Student: How does a small helical binder grip a surface that mixes exposed aromatic rings with charges of both signs? It has to cover greasy patches without stranding polar groups. My target is phosphoribosylformylglycinamidine synthase I from unclassified Elusimicrobiota.

Target sequence: MKPKAIILRGPGTNCDIETFSSFRHAGAAPELVHINKLVSGEKNLLDYSILALPGGFSYGDDISAGKIFAVKIRKLAGNIKKFIHEGRPVIGICNGFQVLVKTGFLPENKKHKQVSTLYTNECGHFLAKWVKLKVNKKSPCIFTKNLPDEIELPIAHGEGKFIVEDKKIMDEILNENLCSLTYVENPNGSMHDIAGITNKKGNCFGLMPHPERNLFIWQNPDRKTPIKEIQAAGYQIFKNSVDYAK

Starting minibinder, 65 residues: MTKLEILNKIIYDLMLLYLHLKFEFKKNGDDSDKAKEILEIVRTAYRKIFKLREKEFEKYLEEHQ

This is the structural model for those sequences.
Amino acid sequence: MKPKAIILRGPGTNCDIETFSSFRHAGAAPELVHINKLVSGEKNLLDYSILALPGGFSYGDDISAGKIFAVKIRKLAGNIKKFIHEGRPVIGICNGFQVLVKTGFLPENKKHKQVSTLYTNECGHFLAKWVKLKVNKKSPCIFTKNLPDEIELPIAHGEGKFIVEDKKIMDEILNENLCSLTYVENPNGSMHDIAGITNKKGNCFGLMPHPERNLFIWQNPDRKTPIKEIQAAGYQIFKNSVDYAK
Amino acid sequence: MTKLEILNKIIYDLMLLYLHLKFEFKKNGDDSDKAKEILEIVRTAYRKIFKLREKEFEKYLEEHQ
Repeated sequence: MKPKAIILRGPGTNCDIETFSSFRHAGAAPELVHINKLVSGEKNLLDYSILALPGGFSYGDDISAGKIFAVKIRKLAGNIKKFIHEGRPVIGICNGFQVLVKTGFLPENKKHKQVSTLYTNECGHFLAKWVKLKVNKKSPCIFTKNLPDEIELPIAHGEGKFIVEDKKIMDEILNENLCSLTYVENPNGSMHDIAGITNKKGNCFGLMPHPERNLFIWQNPDRKTPIKEIQAAGYQIFKNSVDYAK
Repeated sequence: MTKLEILNKIIYDLMLLYLHLKFEFKKNGDDSDKAKEILEIVRTAYRKIFKLREKEFEKYLEEHQ
């Protein structure tokens, strides 16, 4: 049975088709759903097994669009909390990670409030390149299981500098291995080289790199990866969520 | 390069072009109908080429079963 994956669309969503393709190739039954259909009740989040918040705009590119999307996510917060509590996978990619941060889902905290920020990159520029990431094998993150110690994913963002000002929250992230991916060479100034974090259950994952753009070895411009491995690290991230959801 | 690799490169370049244009329009405070039209042209091209890549990949999977 193919798990149903809901991929939310909102203002400026552009990576929705790449995320759709990713779940389809990983063996899910994906569906693109505009967030208004969840808010109106035309669609019910709890009918799905996997929730994806794709990229498509940076947090700061269209402040009114990002604001509107975050308000709508807050209206759905009760259902999203139930979804996560029941162990269903949630992934937020780039802008989707920014939304999870803004709405208080990541980093996980008792007050369910925004406790971190994704700021303008330290260099002050939009960054678009492939980066090496170190995988934290101790992390409870279900999305990053079965990966090699080092993977490569593309980034494309202007606001990727992850900051947590509350030392207790940062200590929790580090001590409980909630940071599942770190930059080998930090491109944006994120604290502790953090590229991706999870909740304590390991089923809610947010990351700035784009796994939906590295499903297959032929998508990486450096084709020194052995040809016999047709699927790449991005595929495995989606496959892990599909397998977890059954 | 294979057809899949060519189509994937086009998709990547169009997505980066879209994101760079969106960034530049925001930086200049340009929310005009012209800026929106330009963004939609690039987005439409990206989504059309993506469809072609998916069709080509389905053919690849059928030929290599």

Tutor: We can compare variants, each against the best design so far, called the baseline. Every structure here, and every gain, loss or tie, is a computational estimate rather than a measurement.

Student: Trial 1 makes F50V and F57M in binder helix 2. F50 rests against target I17, E18 and S21, and F57 against target H25, F216 and W218. I can only afford variants predicted to bind better. Does this qualify?

Tutor: It doesn't; predicted binding is flat, so the start remains the baseline. V50 keeps target I17 and E18, while M57 keeps only F216. Neither ring appears essential, though new contacts elsewhere may compensate.

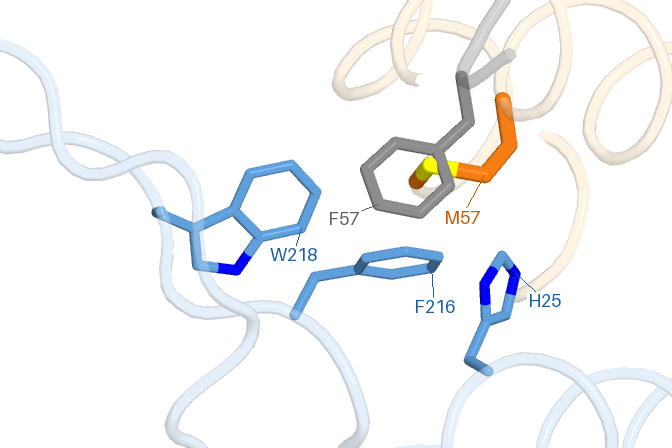
F57M beside target H25, F216 and W218, with the old side chain gray, the new one orange and target residues blue. Each close-up shows one of several predicted models, with close polar atoms joined by dashes; a bond that most other predictions lack is treated as absent in the text.

Student: Trial 2 makes M15T and L19M in helix 1, where M15 touches target R213 and L19 touches target F126. How does it compare with the baseline?

Tutor: It probably matches it, and isn't kept. Both contacts survive, and M19 also reaches target R213, suggesting some latitude in side-chain shape here.

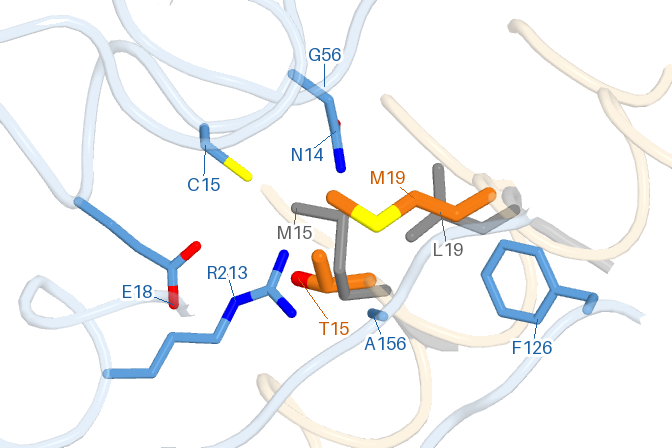
L19M and M15T, with target residues including F126, A156 and R213.

Student: Trial 3 pairs K26Y with Y60V. In helix 1, K26 hydrogen-bonds to the target's G60 backbone and touches its D61; in helix 2, Y60 leans on target I230. What is the impact on binding strength?

Tutor: Predicted strength is unaffected, and the baseline stands. Y26 lies against target Y59 and G60, V60 only grazes target E229, and binder K22 gains a salt bridge to target D62. Gains and losses may cancel.

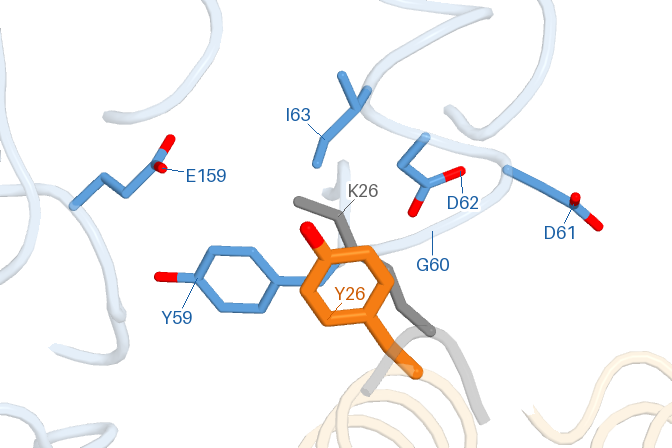
K26Y, with target residues including Y59, G60 and D61.

Student: Trial 4 makes L4I and R43N. L4, in helix 1, touches target W218; R43, in helix 2, touches target N14 and sits near the target's positive R9. Does this variant bind better?

Tutor: No, it is predicted to bind about the same, so neither swap stays. I4 still meets W218, and N43 just brushes N14. Removing the like charge brings no evident benefit, perhaps because packing goes with it.

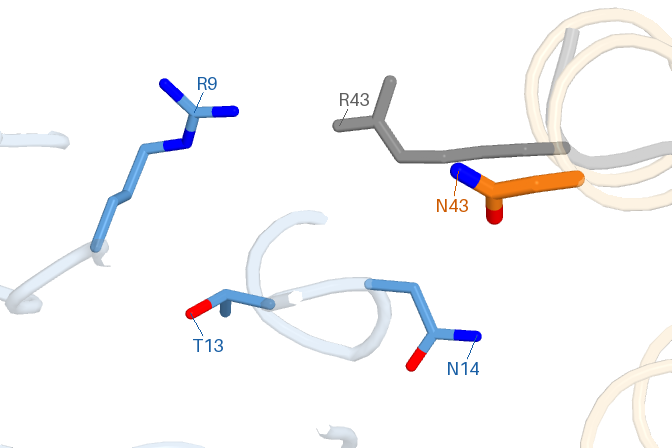
R43N near target R9, T13 and N14.

Student: Trial 5 makes Y46H and F57V in helix 2. Y46 contacts target N14, I17 and E18; F57 contacts target H25, F216 and W218. How do you rate the pair?

Tutor: Beneficial, most likely, and it becomes the baseline. H46 stays against I17 and hydrogen-bonds to E18, while V57 retains F216 and W218. Binder Y12, Y18 and Y60 gain contacts with target R213, G12 and W218, respectively. Histidine may suit the acidic E18, or the smaller residues may let the helices settle; neither swap can take sole credit.

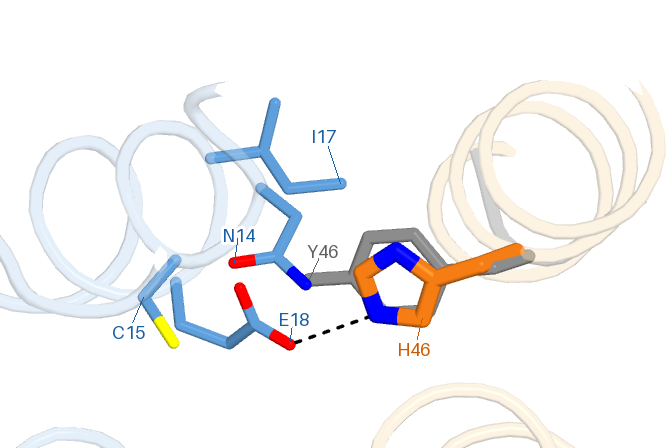
Y46H among target N14, C15, I17 and E18.

Student: Trial 6 makes N8K and Y18S in helix 1. N8 touches target W218 and hydrogen-bonds to Q219; Y18 touches target N14 and hydrogen-bonds to the G12 backbone. Does this earn a place in my budget?

Tutor: It doesn't; predicted binding falls sharply, and the baseline holds. The variant has no reliably modelled placement, so its contacts are unknown. Lysine might be repelled by target R213, and serine might leave a gap beside N14.

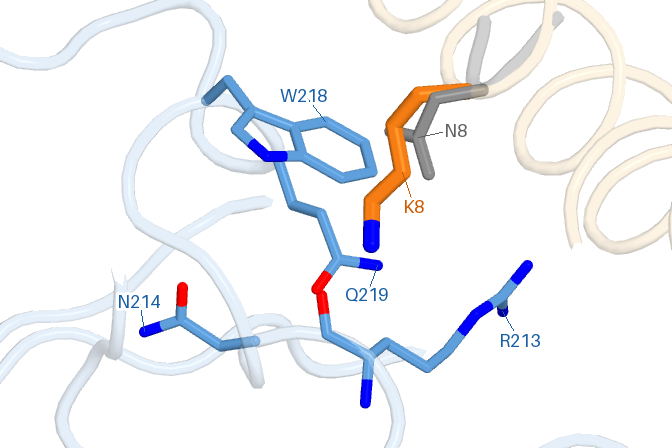
N8K laid onto the earlier design's pose, with target R213, N214, W218 and Q219.

Student: Trial 7 combines L19H and E54D. L19 touches target F126, while E54, in helix 2, hydrogen-bonds to target S21 and H25 and forms a salt bridge with R24. How does it measure up to the baseline?

Tutor: It probably underperforms by a wide margin, and is dropped. No trustworthy bound arrangement emerges. Histidine may be too polar beside F126, or aspartate, one carbon shorter than glutamate, may fail to reach the same partners.

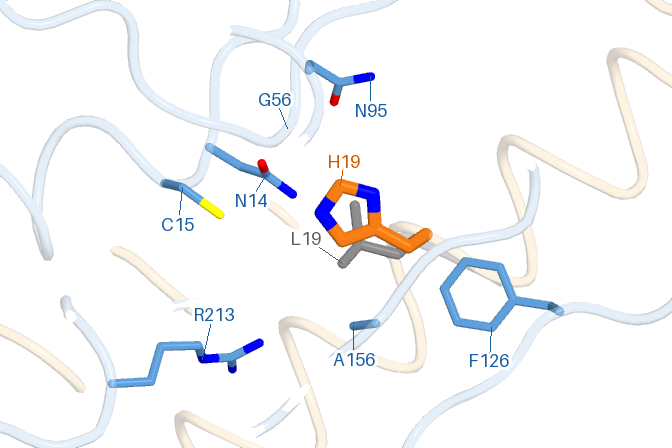
L19H laid onto the earlier design's pose, with target residues including F126, A156 and R213.

Student: Trial 8 makes L16V in helix 1 and E58D in helix 2. L16 touches target A128, and E58 pairs with target R24. What happens to binding strength?

Tutor: Predicted strength increases, and both swaps join the baseline. V16 still touches A128 and D58 keeps the salt bridge, while binder Y60 and H64 lose target I230. These contacts don't explain the gain.

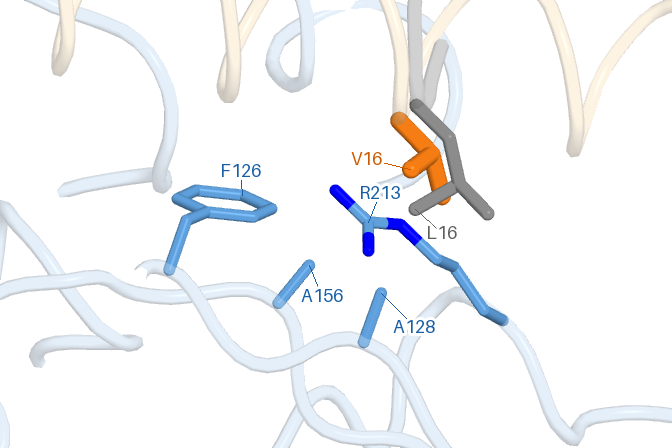
L16V beside target F126, A128, A156 and R213.

Student: Trial 9 makes D31Y and R53Y. D31, in the binder's loop, touches target I63, and R53, in helix 2, lies against target W218. Is binding better with these?

Tutor: Yes, far better in the prediction, so both carry forward. Y31 rests on I63, and Y53 hydrogen-bonds to target W218 and Q219. Binder Y12 adds target P154, and binder Y60 regains target I230. A ring plausibly suits isoleucine better than a carboxylate does, and the new hydrogen bonds may anchor helix 2, but this trial cannot separate the two.

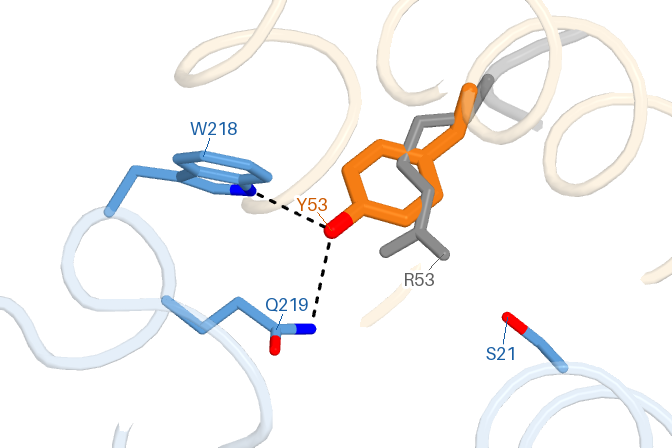
R53Y with target S21, W218 and Q219.

Student: Trial 10 makes L4V and N8D. Both old residues touch target W218, and N8 also hydrogen-bonds to target Q219. What is your rating?

Tutor: Neutral, most likely, so the baseline is unchanged. Those contacts persist, and D8 adds a salt bridge to target R213. The cost of stripping water from the charges may offset their attraction.

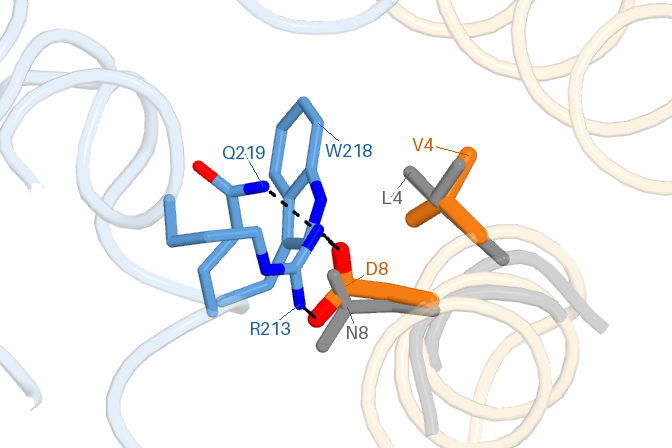
N8D and L4V near target R213, W218 and Q219.

Student: Trial 11 makes Y12N and Y18M in helix 1. Y12 lies against target P154 and R213; Y18 meets target N14 and the G12 backbone. Does this qualify as an improvement worth paying for?

Tutor: It doesn't; computed binding is level, and the tyrosines stay. N12 hydrogen-bonds to R213, and M18 keeps N14 but loses the backbone bond. Binder K22 gains hydrogen bonds to target G12, N14 and G56, which may make up the difference.

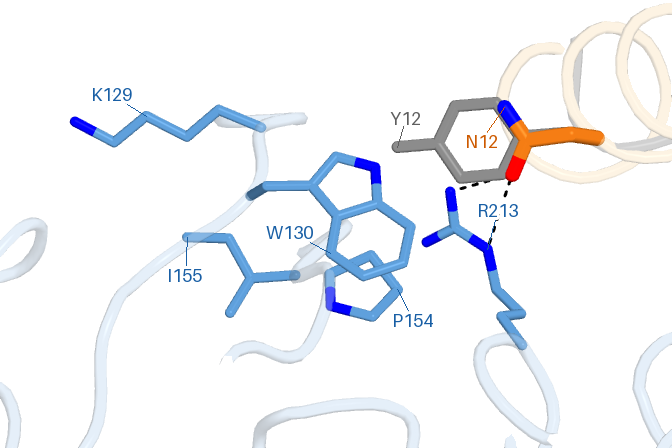
Y12N, with target residues including W130, P154 and R213.

Student: Trial 12 makes H20E and Y31D. H20, in helix 1, touches target F126, and Y31 touches target I63. How does it fare against the baseline?

Tutor: It probably ties, and isn't adopted. E20 still meets F126, D31 has no lasting target contact, and binder E5 gains a salt bridge to target K224. Undoing D31Y at little apparent cost points toward R53Y in trial 9, although H20E clouds that comparison.

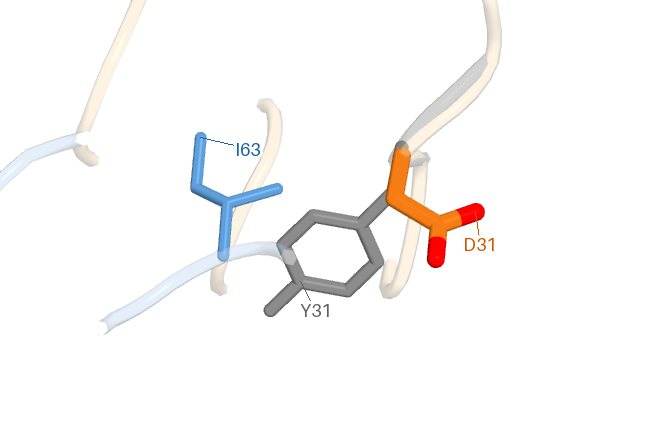
Y31D and target I63.

Student: Trial 13 makes Y18L and L19A. Y18 contacts target N14 and the G12 backbone, and L19 contacts target F126. How is binding strength affected?

Tutor: Modelled strength is essentially unchanged, and the baseline stays. L18 keeps N14 without the backbone bond, and even A19 reaches F126. That hydrogen bond looks dispensable, as does bulk at binder position 19.

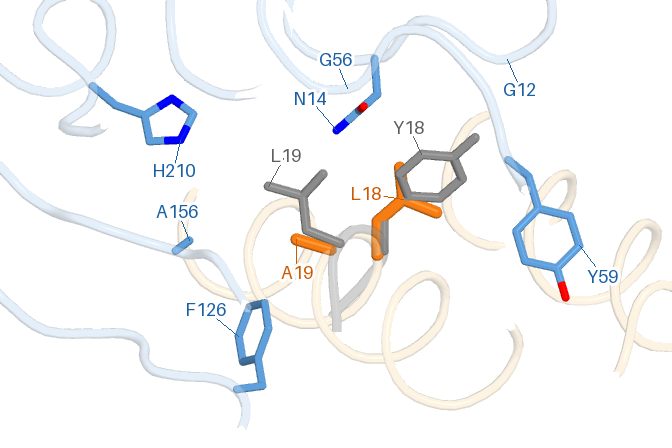
L19A and Y18L, with target residues including G12, N14 and F126.

Student: Trial 14 makes V16F and R43L. V16 touches target A128. R43, still near target R9, now lies against target G12 and T13 and hydrogen-bonds to the T13 backbone. Does this one bind better?

Tutor: No, it is predicted to bind worse, and is set aside. F16 still touches A128, L43 meets target G12 and N14 with no bond to T13, and binder H46 loses N14. Since R43 is replaced without evident cost in trial 4, crowding by phenylalanine is plausible, though the lost hydrogen bond may matter in this baseline.

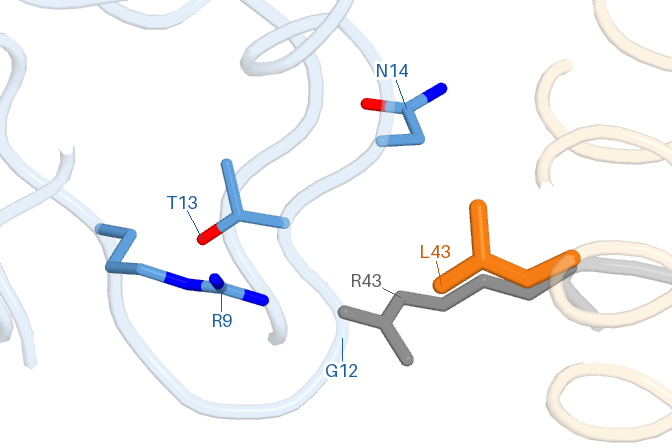
R43L near target R9, G12, T13 and N14.

Student: Trial 15 makes E54R and D58Q. Both old residues form salt bridges with target R24, and E54 also hydrogen-bonds to target S21. How would you rate these swaps?

Tutor: Harmful, most likely, so neither is kept. R54 puts a positive charge near R24, and Q58 finds no stable partner. Trading two salt bridges for repulsion probably explains the decline.

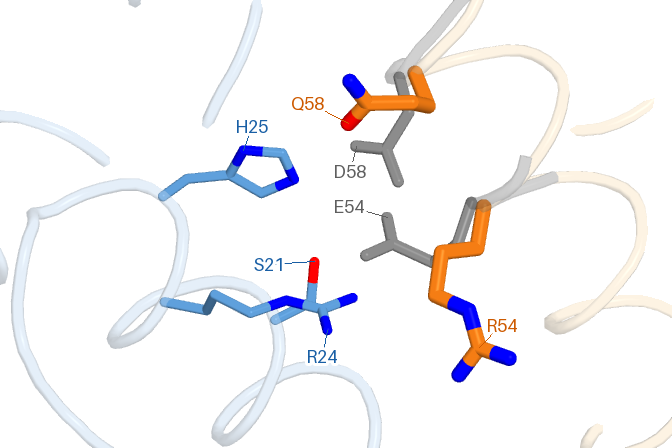
E54R and D58Q beside target S21, R24 and H25.

Student: Which design comes out best overall?

Tutor: The one from trial 9, carrying L16V, D31Y, Y46H, R53Y, F57V and E58D. It ranks far above the start in the predictions, with a confidently modelled interface.

Its sequence: MTKLEILNKIIYDLMVLYLHLKFEFKKNGDYSDKAKEILEIVRTAHRKIFKLYEKEVDKYLEEHQ

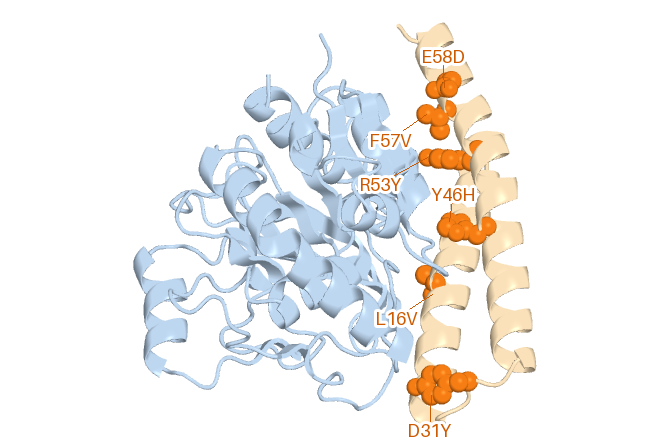
The whole final complex, with the target pale blue, the binder pale orange and side chains that differ from the start as orange spheres.

Student: So what does this target want from a binder?

Tutor: On helix 2, the predictions favor acids at 54 and 58 facing target R24, with glutamate at 54 and aspartate sufficient at 58. They favor histidine at 46 bonding to target E18, tyrosine at 53 bonding to target W218 and Q219, and a compact valine at 57 against target F216 and W218.

On helix 1, they favor valine at 16 against target A128, a nonpolar residue at 19 beside target F126, asparagine or aspartate at 8 for target Q219, and a sizeable side chain at 18 over target N14. Positions 4, 12, 20 and the loop's 31 look more forgiving.

They lean against positive charge at 8 or 54, shortening 54, removing the acid at 58, serine at 18, histidine at 19, and phenylalanine at 16 alongside leucine at 43. Because the swaps all come in pairs, each single-position preference remains an inference.